The target was a phosphotransferase enzyme family protein from Actinomycetes.

Target sequence: MGEQAQPDRRRAGTQEQALPGGQVTSTVRVGDTVRRPVSRGFYGDPGFVRDLLLFLEQAGWAGAPRFLGSDQQGRQVLTFLDGHVAWDWTGGQPEAVSGDASLARAGELTKELHDLTAGTALAGESEVVCHNDLWPGNIVYRDLGQGLRPVAFIDWDLASPGERIHDVARLCWQYAGWWEGSDPAEVNRRSTVICDGYGLADRSGLVETVLWWQERCWRGIDRAAEAGDPAMAGLRASGAVEEIKAAYAWVERHREELH

Starting nanobody, numbered sequentially rather than by an antibody scheme: EVQLVESGGGLVQPGGSLRLSCAASGFTLGYVYMYWVRQAPGKGLEWVSEIEAGTDSAKYPDSVKGRFTISRDNAKNTLYLQMNSLRPEDTAVYYCAKPPVITGLPDFMYRGQGTLVTVSS

The predicted pose of the binder on its target:
């Protein structure tokens, strides 16, 4: 098949399609792949992410996209993972996304990542490699016979060596509802489902780690926006820092009721 | 503090028009996806329009497409819904809604108290 002055019009599958929910990192789909811009001067290490995804492929783990290389624009080229991703607010989300089976499976999937990376060169001096951005919008769900369930994580740009509780706490914050308006008893129950799915034995640091994540997130947004990062300035203007601070205050108020 | 205050509802005859307003505070309207949703008596929430963050690109379900128009005035931090050719089945409480930006629970959205639209002869 020959390439001409207009190759994209002759190959409909190579047309770029914007992917939902990618406001911080602008990703597009091209056929069976996604293209992710390389982040600079914020968080993340594209070389580390490449090495991690290659390692996970070699281990045979289905929970991550495959790294396919870089395109001519320097974007990372990854496999596209078919399934539902919980970014679309129109019409709500399928009920199974917030159900206990999905909470437990997200915990289990996180444990799989951590166990594969424990003791490896990628983990370095840390316990494991952490995804660092676990929330329903970075989870791919598929129905394999018992309803939608988490099968993979996407958006690995922030992955780094870390501690097991870091990813568990991030997932609890973002999936069990550690924010203003939530019922603390239900937050505890949902967090327990996640932690049981993971098999987290020592949960005594969970509250402090959620608070640590929340403060780290809003300070990181503020610093990057002040340094001129347009994506972080937009995120701040959208109310993200105020939203996180409200969640932090909620956790502080309910400290004695949480775990 | 995120606050949304809807107004502009009322009683209107079939075929009539109304323009709803939503005054937003605590965030900059143009940086977020914004929505109008409605709840008819005894029914669940139904999405009726979306305006994309950073652009004026809009989406509508088939039930209102061609009749409803979402817009915003970033200088006033205000969202609008122009509703034309109204039908009795458009009778509902209308809410403007902002999704959470960073919190991950997929069905959590900020809403105001709503404004009632009644379409009746």
């Amino acid at each position: 098949m020959g390439e001409q002055a207009q190759p994209d019009r002759r190959r409909a599958g190579t047309q770029e399609q914007a992917l939902p929910g990618g406001q911080v990192t602008s990703t597009v789909r091209v056929g069976d792949t996604v293209r992710r811009p390389v982040s600079r001067g914020f968080y993340g290490d594209p070389g580390f992410v490449r090495d991690l995804l290659l390692f996970l492929e070699q281990a045979g783990w289905a929970g991550a996209p495959r790294f396919l290389g870089s395109d001519q624009q320097g974007r990372q080229v990854l496999t596209f993972l078919d399934g539902h991703v919980a970014w679309d607010w129109t019409g709500g989300q399928p009920e199974a996304v917030s159900g206990d089976a999905s909470l437990a499976r997200a915990g289990e999937l996180t444990k799989e990542l951590h166990d594969l990376t424990a003791g490896t060169a990628l983990a370095g001096e840390s316990e494991v490699v952490c995804h660092n951005d676990l929330w329903p919008g970075n989870i791919v769900y598929r129905d394999l016979g018992q309803g939608l369930r988490p099968v993979a994580f996407i958006d690995w740009d922030l992955a780094s060596p870390g501690e097991r509780i870091h990813d568990v706490a991030r997932l609890c914050w973002q999936y069990a509802g550690w924010w203003e308006g939530s019922d603390p008893a239900e937050v505890n129950r949902r967090s327990t489902v996640i932690c049981d799915g993971y098999g987290l034995a020592d949960r005594s640091g969970l509250v402090e780690t959620v608070l640590w994540w929340q403060e780290r997130c809003w300070r990181g947004i503020d610093r990057a926006a002040e340094a001129g990062d347009p994506a972080m300035a937009g995120l701040r203007a959208s109310g993200a820092v105020e939203e996180i601070k409200a969640a932090y205050a909620w956790v502080e108020r309910h400290r004695e009721e949480l775990h | 503090e995120v606050q949304l205050v809807e107004s502009g509802g009322g009683l209107v005859q079939p075929g009539g028009s109304l323009r709803l307003s939503c005054a937003a505070s605590g965030f900059t309207l143009g940086y977020v996806y914004m929505y109008w949703v409605r709840q008819a008596p005894g029914k669940g929430l139904e999405w009726v329009s979306e305006i994309e963050a950073g652009t004026d690109s809009a989406k509508y379900p088939d039930s209102v497409k061609g009749r409803f128009t979402i817009s915003r005035d970033n200088a006033k931090n205000t969202l609008y819904l122009q509703m034309n050719s109204l039908r009795p089945e458009d009778t509902a409480v209308y809410y403007c809604a902002k999704p959470p930006v960073i919190t991950g629970l997929p069905d959590f959205m900020y809403r105001g108290q709503g404004t009632l639209v009644t379409v009746s002869s």

Every structure and binding effect described here was predicted by computation, not measured.

The first variant carried I102L in the binder's CDR3. I102 had rested against target E243 and I244, its backbone hydrogen bonded to Q174 and E243. It seemed from the prediction that this substitution was unfavorable to binding. No reliable pose emerged to explain why, and the starting design remained the current lead.

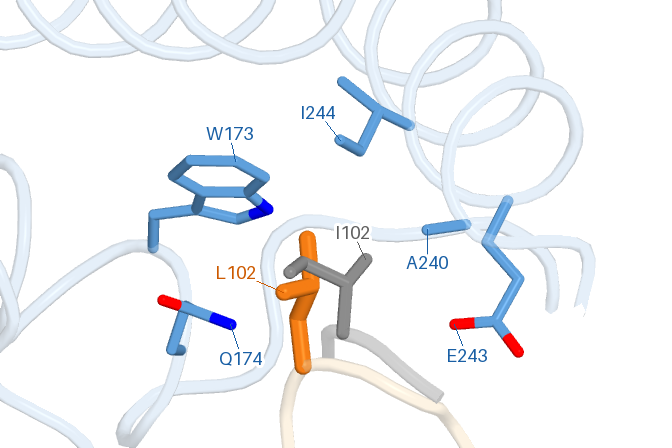
I102L near target Q174, E243 and I244, with the old side chain gray, the new one orange and target residues blue. Each close-up shows one of several predicted models, with close polar atoms joined by dashes; the text follows the consensus of the predictions, so the two can differ.

Next came Y35W, I102A, G104E and P106R. Besides the contacts of I102, Y35 in CDR1 had touched target W89 and T90, the G104 backbone had bonded to target Q174, and P106 had met target A86, Q93, V97 and P136. With these substitutions, the complex was predicted to form far less readily. The binder could not be placed with confidence, perhaps because two new charges entered a largely nonpolar patch.

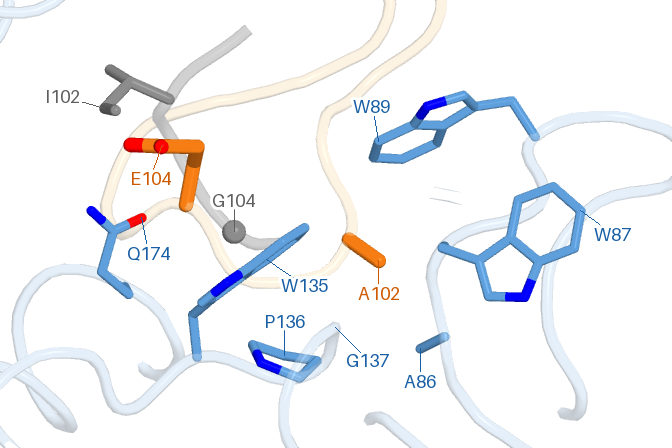
I102A and G104E laid onto the earlier design's pose, near target A86, W89, P136 and Q174.

Another variant combined F27Q, Y35S and Y110R. F27 had lain against target S238 and Y35 against target W89 and T90, while Y110 had grazed target E243. The computed consequence was that binding worsened greatly. The pose was uncertain, though losing three aromatic rings plausibly removed useful packing surface.

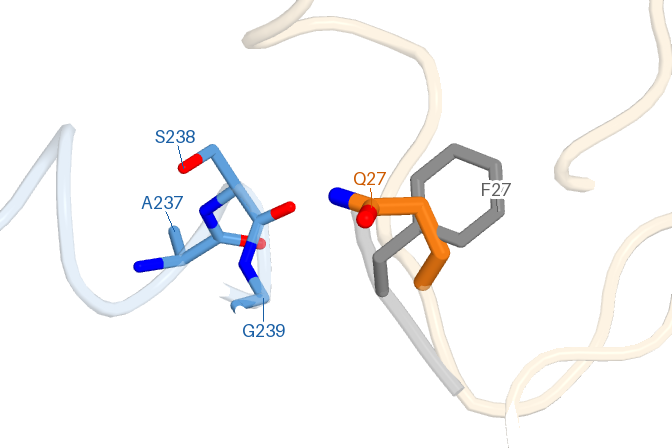
F27Q laid onto the earlier design's pose, beside target A237, S238 and G239.

T28N, Y35R, I102L and Y110S revisited three of those positions and added T28, which had touched target A237 and shared a backbone hydrogen bond with it. Put simply, this binder was predicted to stick far less tightly. Without a dependable structure, the loss could not be traced to particular contacts.

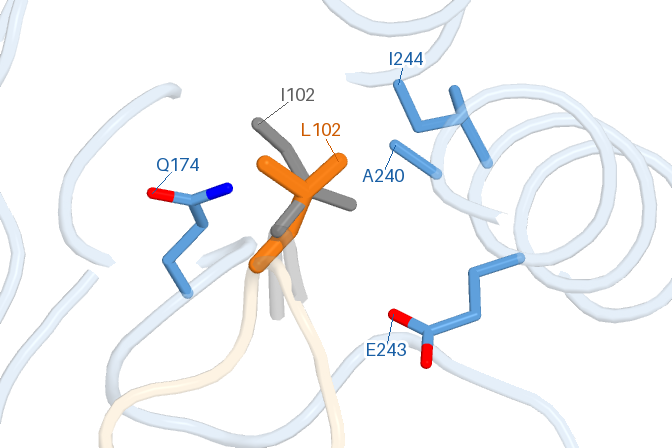
I102L among target Q174, A240, E243 and I244.

L105W changed a single CDR3 residue. L105 had contacted target W179 and formed a backbone hydrogen bond with Q174. In the current lead, this substitution appeared favorable to predicted binding. W105 bonded to the backbone of target A86 and lay against A86, W89, Q93, V97 and P136. The broad indole ring probably buried more of this patch, outweighing the lost bond between binder G104 and target Q174. This variant became the current lead.

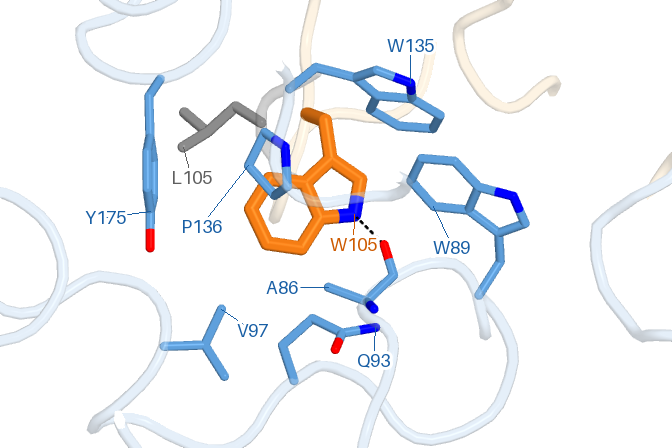
L105W beside target A86, W89, Q93, V97 and P136.

I102L was then tried in this background, where I102 had touched target A240 and I244 and bonded through its backbone to Q174 and E243. The modelled complex formed less readily. Leucine kept all of those interactions, so the contacts did not explain the difference.

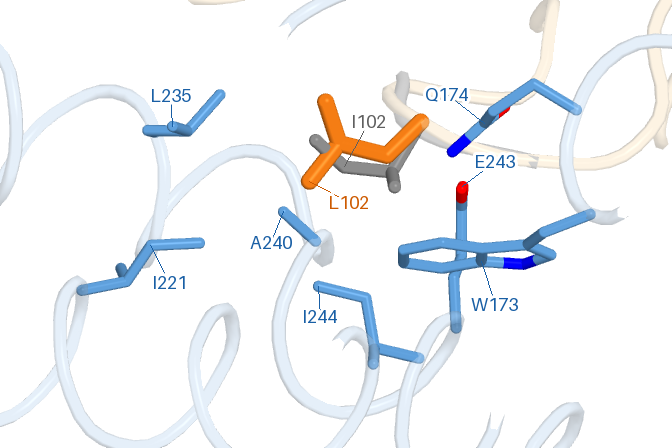
I102L surrounded by target W173, Q174, A240, E243 and I244.

Y35W and P100T altered two residues that had both leaned on target W89, with Y35 also reaching T90. Predicted binding worsened sharply, and no trustworthy pose was found. A larger ring at 35 may have crowded the target loop, or losing proline may have loosened CDR3.

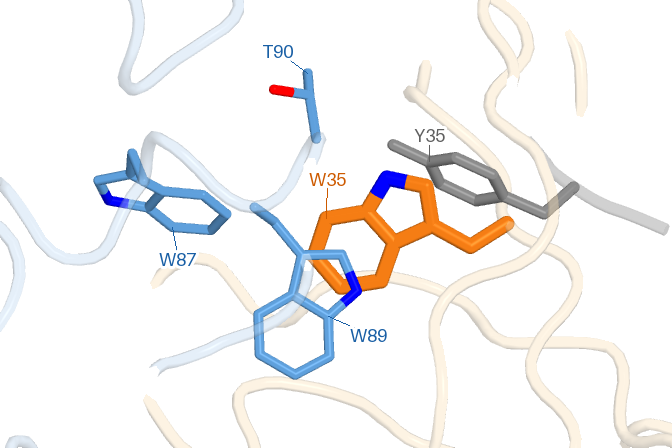
Y35W next to target W87, W89 and T90.

P99K, G104S, F108W and Y110E all fell in CDR3. P99 had contacted target W89 and Y110 target E243, while G104 and F108 had only brushed target W179 and W89, respectively. In short, the binder was expected to hold less tightly. K99 kept the W89 contact and bonded to the backbone of target W87, and S104 and W108 skimmed W179. E110 had no stable partner, possibly because target E243 repelled it.

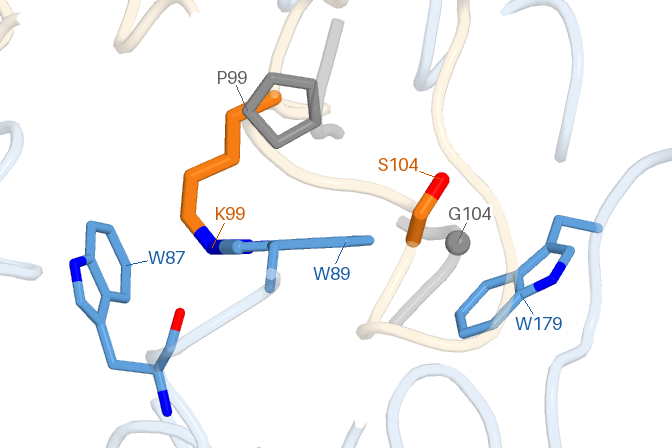
P99K and G104S with target W87, W89 and W179.

The next variant joined I102L, G104P and F108Y. I102 had sat against target A240 and I244, whereas G104 and F108 had made only glancing contacts. Together, the substitutions seemed favorable to computed binding, and the variant became the current lead.

The pose shifted. L102 kept both backbone bonds and nestled among target W173, W179, E243 and I244. P104 met target A86, Q93, W135 and P136, and Y108 reached target W179. Proline may have stiffened the loop in a shape that accommodated leucine, which had twice lost on its own, although no variant isolated that effect.

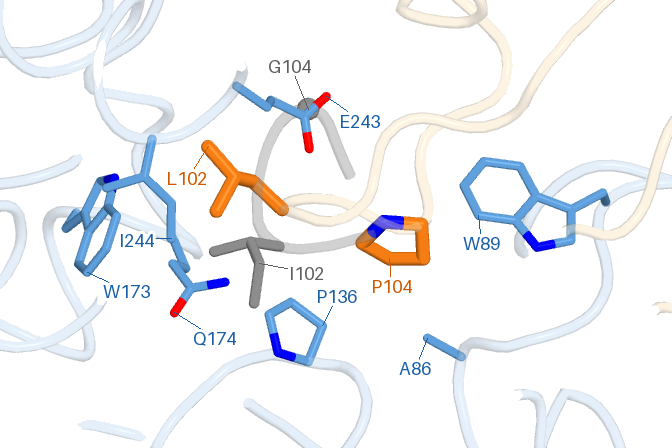
I102L and G104P near target A86, P136, W173, E243 and I244.

P99K was then tested alone, replacing a proline that had rested on target W89. The complex was predicted to form less readily. K99 again bonded to the backbone of target W87, but binder positions 99 and 100 both lost their packing against W89, and L102 lost its bond to target Q174. The new bond apparently did not repay those losses.

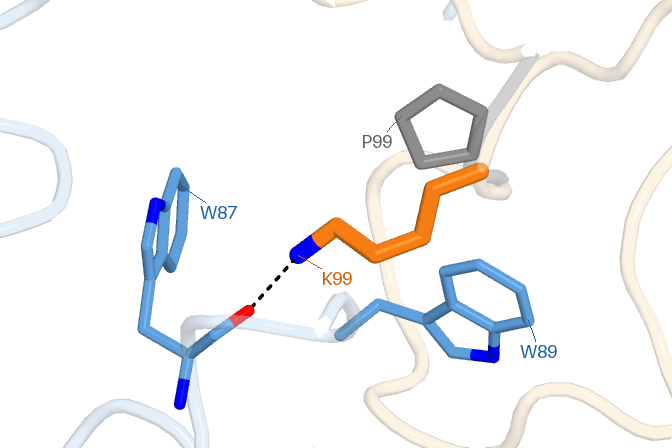
P99K beside target W87 and W89.

Y35W, V101N and Y110H followed. Y35 had touched target W89 and T90, V101 had touched target A240 and E243, and both Y110 and the V101 backbone had bonded to E243. The result was a steep fall in predicted binding. No pose was convincing, but polar asparagine may have been a poor fit for a site that had held valine.

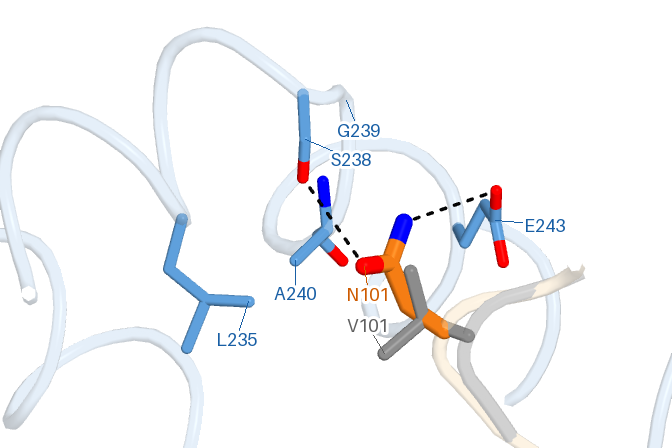
V101N among target L235, S238, A240 and E243.

T28D and G54L changed CDR1 and CDR2. T28 had contacted target A237, backbone bonded to backbone, while G54 had no regular partner. Put simply, the pair made the modelled binder stick more tightly. D28 preserved the A237 interactions, L54 lightly touched target Q23 and V24, and binder Y108 gained a hydrogen bond to target S182. These modest changes did not reveal which substitution mattered, and both passed into the current lead.

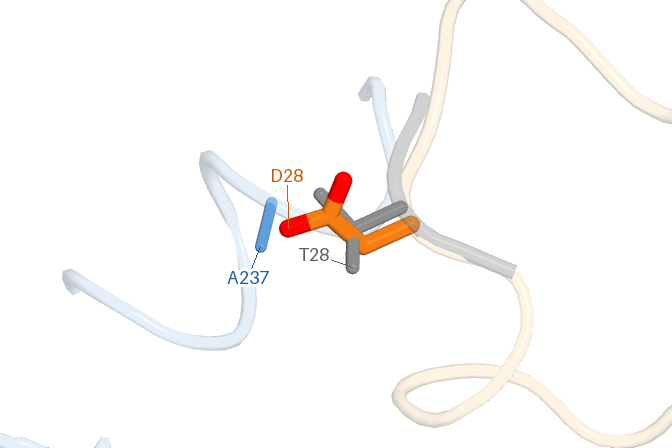
T28D next to target A237.

A53P, T55S, P99K and D107E came together. Of the old residues, only P99 had a steady contact, with target W89. The set appeared favorable to predicted binding and was carried forward. K99 bonded to the backbone of target W87 and now lay along both W87 and W89, as lysine's long side chain often does with aromatic rings. P53 grazed target Q23, binder Y33 and E52 gained hydrogen bonds to Q23, and S55 and E107 made no lasting contact. Since P99K alone had lost, the gain probably depended on its new context.

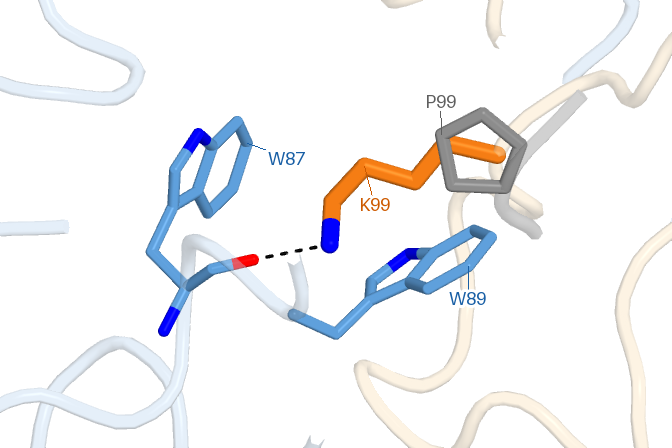
P99K with target W87 and W89.

D28S, Y35L and K99L replaced residues that had engaged target A237, W89 with T90, and W87 with W89, respectively. After these substitutions, the complex was expected to form less readily. S28 retained the A237 interactions, but L35 scarcely reached W89, and L99 touched W89 without bonding to W87. Binder Y33 also lost its bond to target Q23. A looser grip on the target's tryptophan loop was the likely cause.

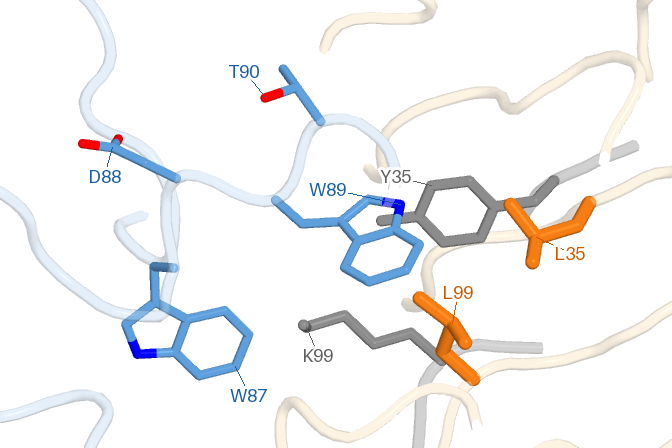
K99L and Y35L near target W87, D88, W89 and T90.

Another variant carried L29I, V32A, W105M and M109F. L29 had lacked a steady contact, V32 had touched target S238, W105 had covered target Q93, V97, S98, P136 and Y175, and M109 had met target W89. Computed binding improved, making this the current lead. I29 and A32 had no stable partners, M105 kept V97 and P136, and both F109 and framework W47 contacted target W89. Aromatic packing there may have offset losses elsewhere, including a salt bridge from binder K98 to target E243.

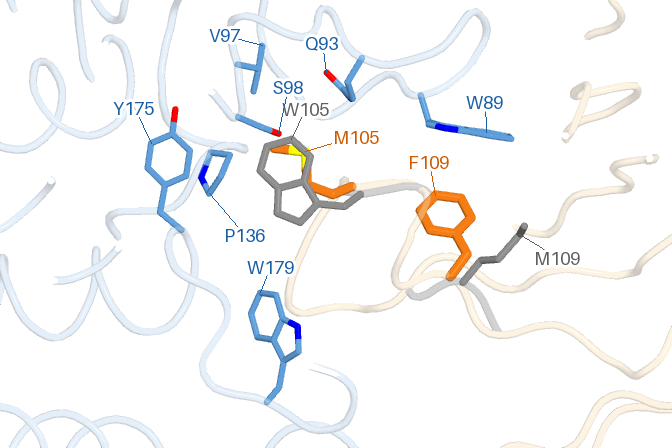
W105M and M109F among target W89, Q93, V97 and P136.

Y31N, V101R, L102R and P106W were tried next. Y31 had lain on target G234, A237 and S238, and V101 on target L235 and A240. L102 had sat among target W173, W179, E243 and I244, and P106 against target W89 and Q93. This binder was predicted to stick far less tightly. Its placement was unresolved, but burying two arginines in mostly nonpolar sites would probably have been costly.

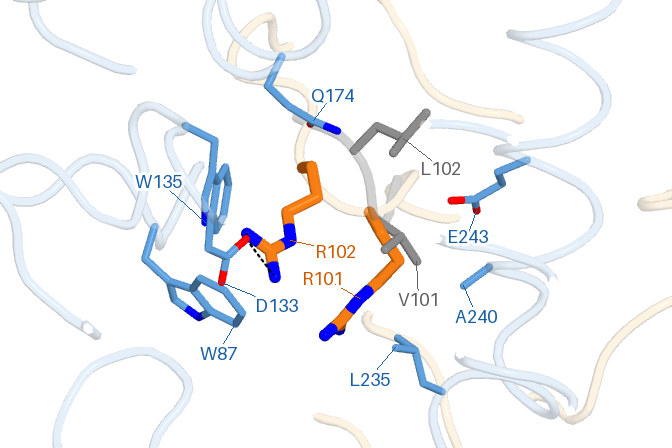
L102R and V101R near target Q174, L235, A240 and E243.

The best design overall was therefore the current lead, with far better predicted binding than the start and a confidently modelled interface. It carried T28D, L29I, V32A, A53P, G54L, T55S, P99K, I102L, G104P, L105M, D107E, F108Y and M109F.

Final sequence: EVQLVESGGGLVQPGGSLRLSCAASGFDIGYAYMYWVRQAPGKGLEWVSEIEPLSDSAKYPDSVKGRFTISRDNAKNTLYLQMNSLRPEDTAVYYCAKKPVLTPMPEYFYRGQGTLVTVSS

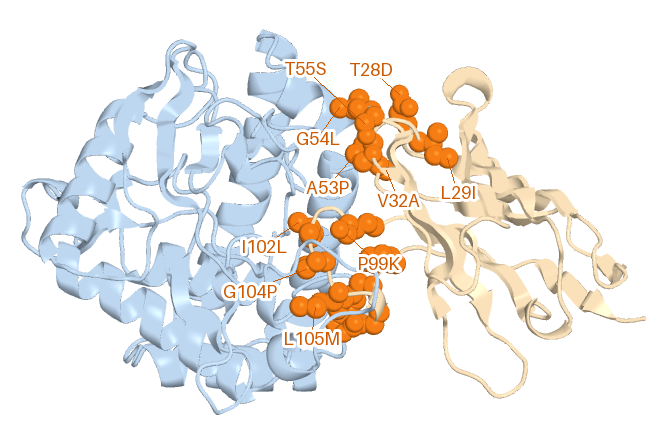
The whole final complex, with the target pale blue, the binder pale orange and side chains that differ from the start as orange spheres.

The predictions favored a largely nonpolar CDR3 center. V101 and L102 covered target L235, A240, W173 and I244 while backbone bonds engaged Q174 and E243. Proline at 104 and methionine or tryptophan at 105 suited the patch around target P136, and Y108 met target W179. Around target W89, the preferred design placed aromatic rings at binder positions 35, 47 and 109, with K99 bonding to the W87 backbone. In CDR1, F27 and Y31 lay near target S238, and the backbone bond from position 28 to target A237 tolerated threonine, aspartate or serine.

The predictions argued against replacing Y35, putting polar or charged side chains at 101 and 102, or exchanging P106 for something bulky, although these were only tested alongside other substitutions. They favored leucine at 102 and lysine at 99 only in certain combinations, so a substitution that lost alone could still belong in a better design.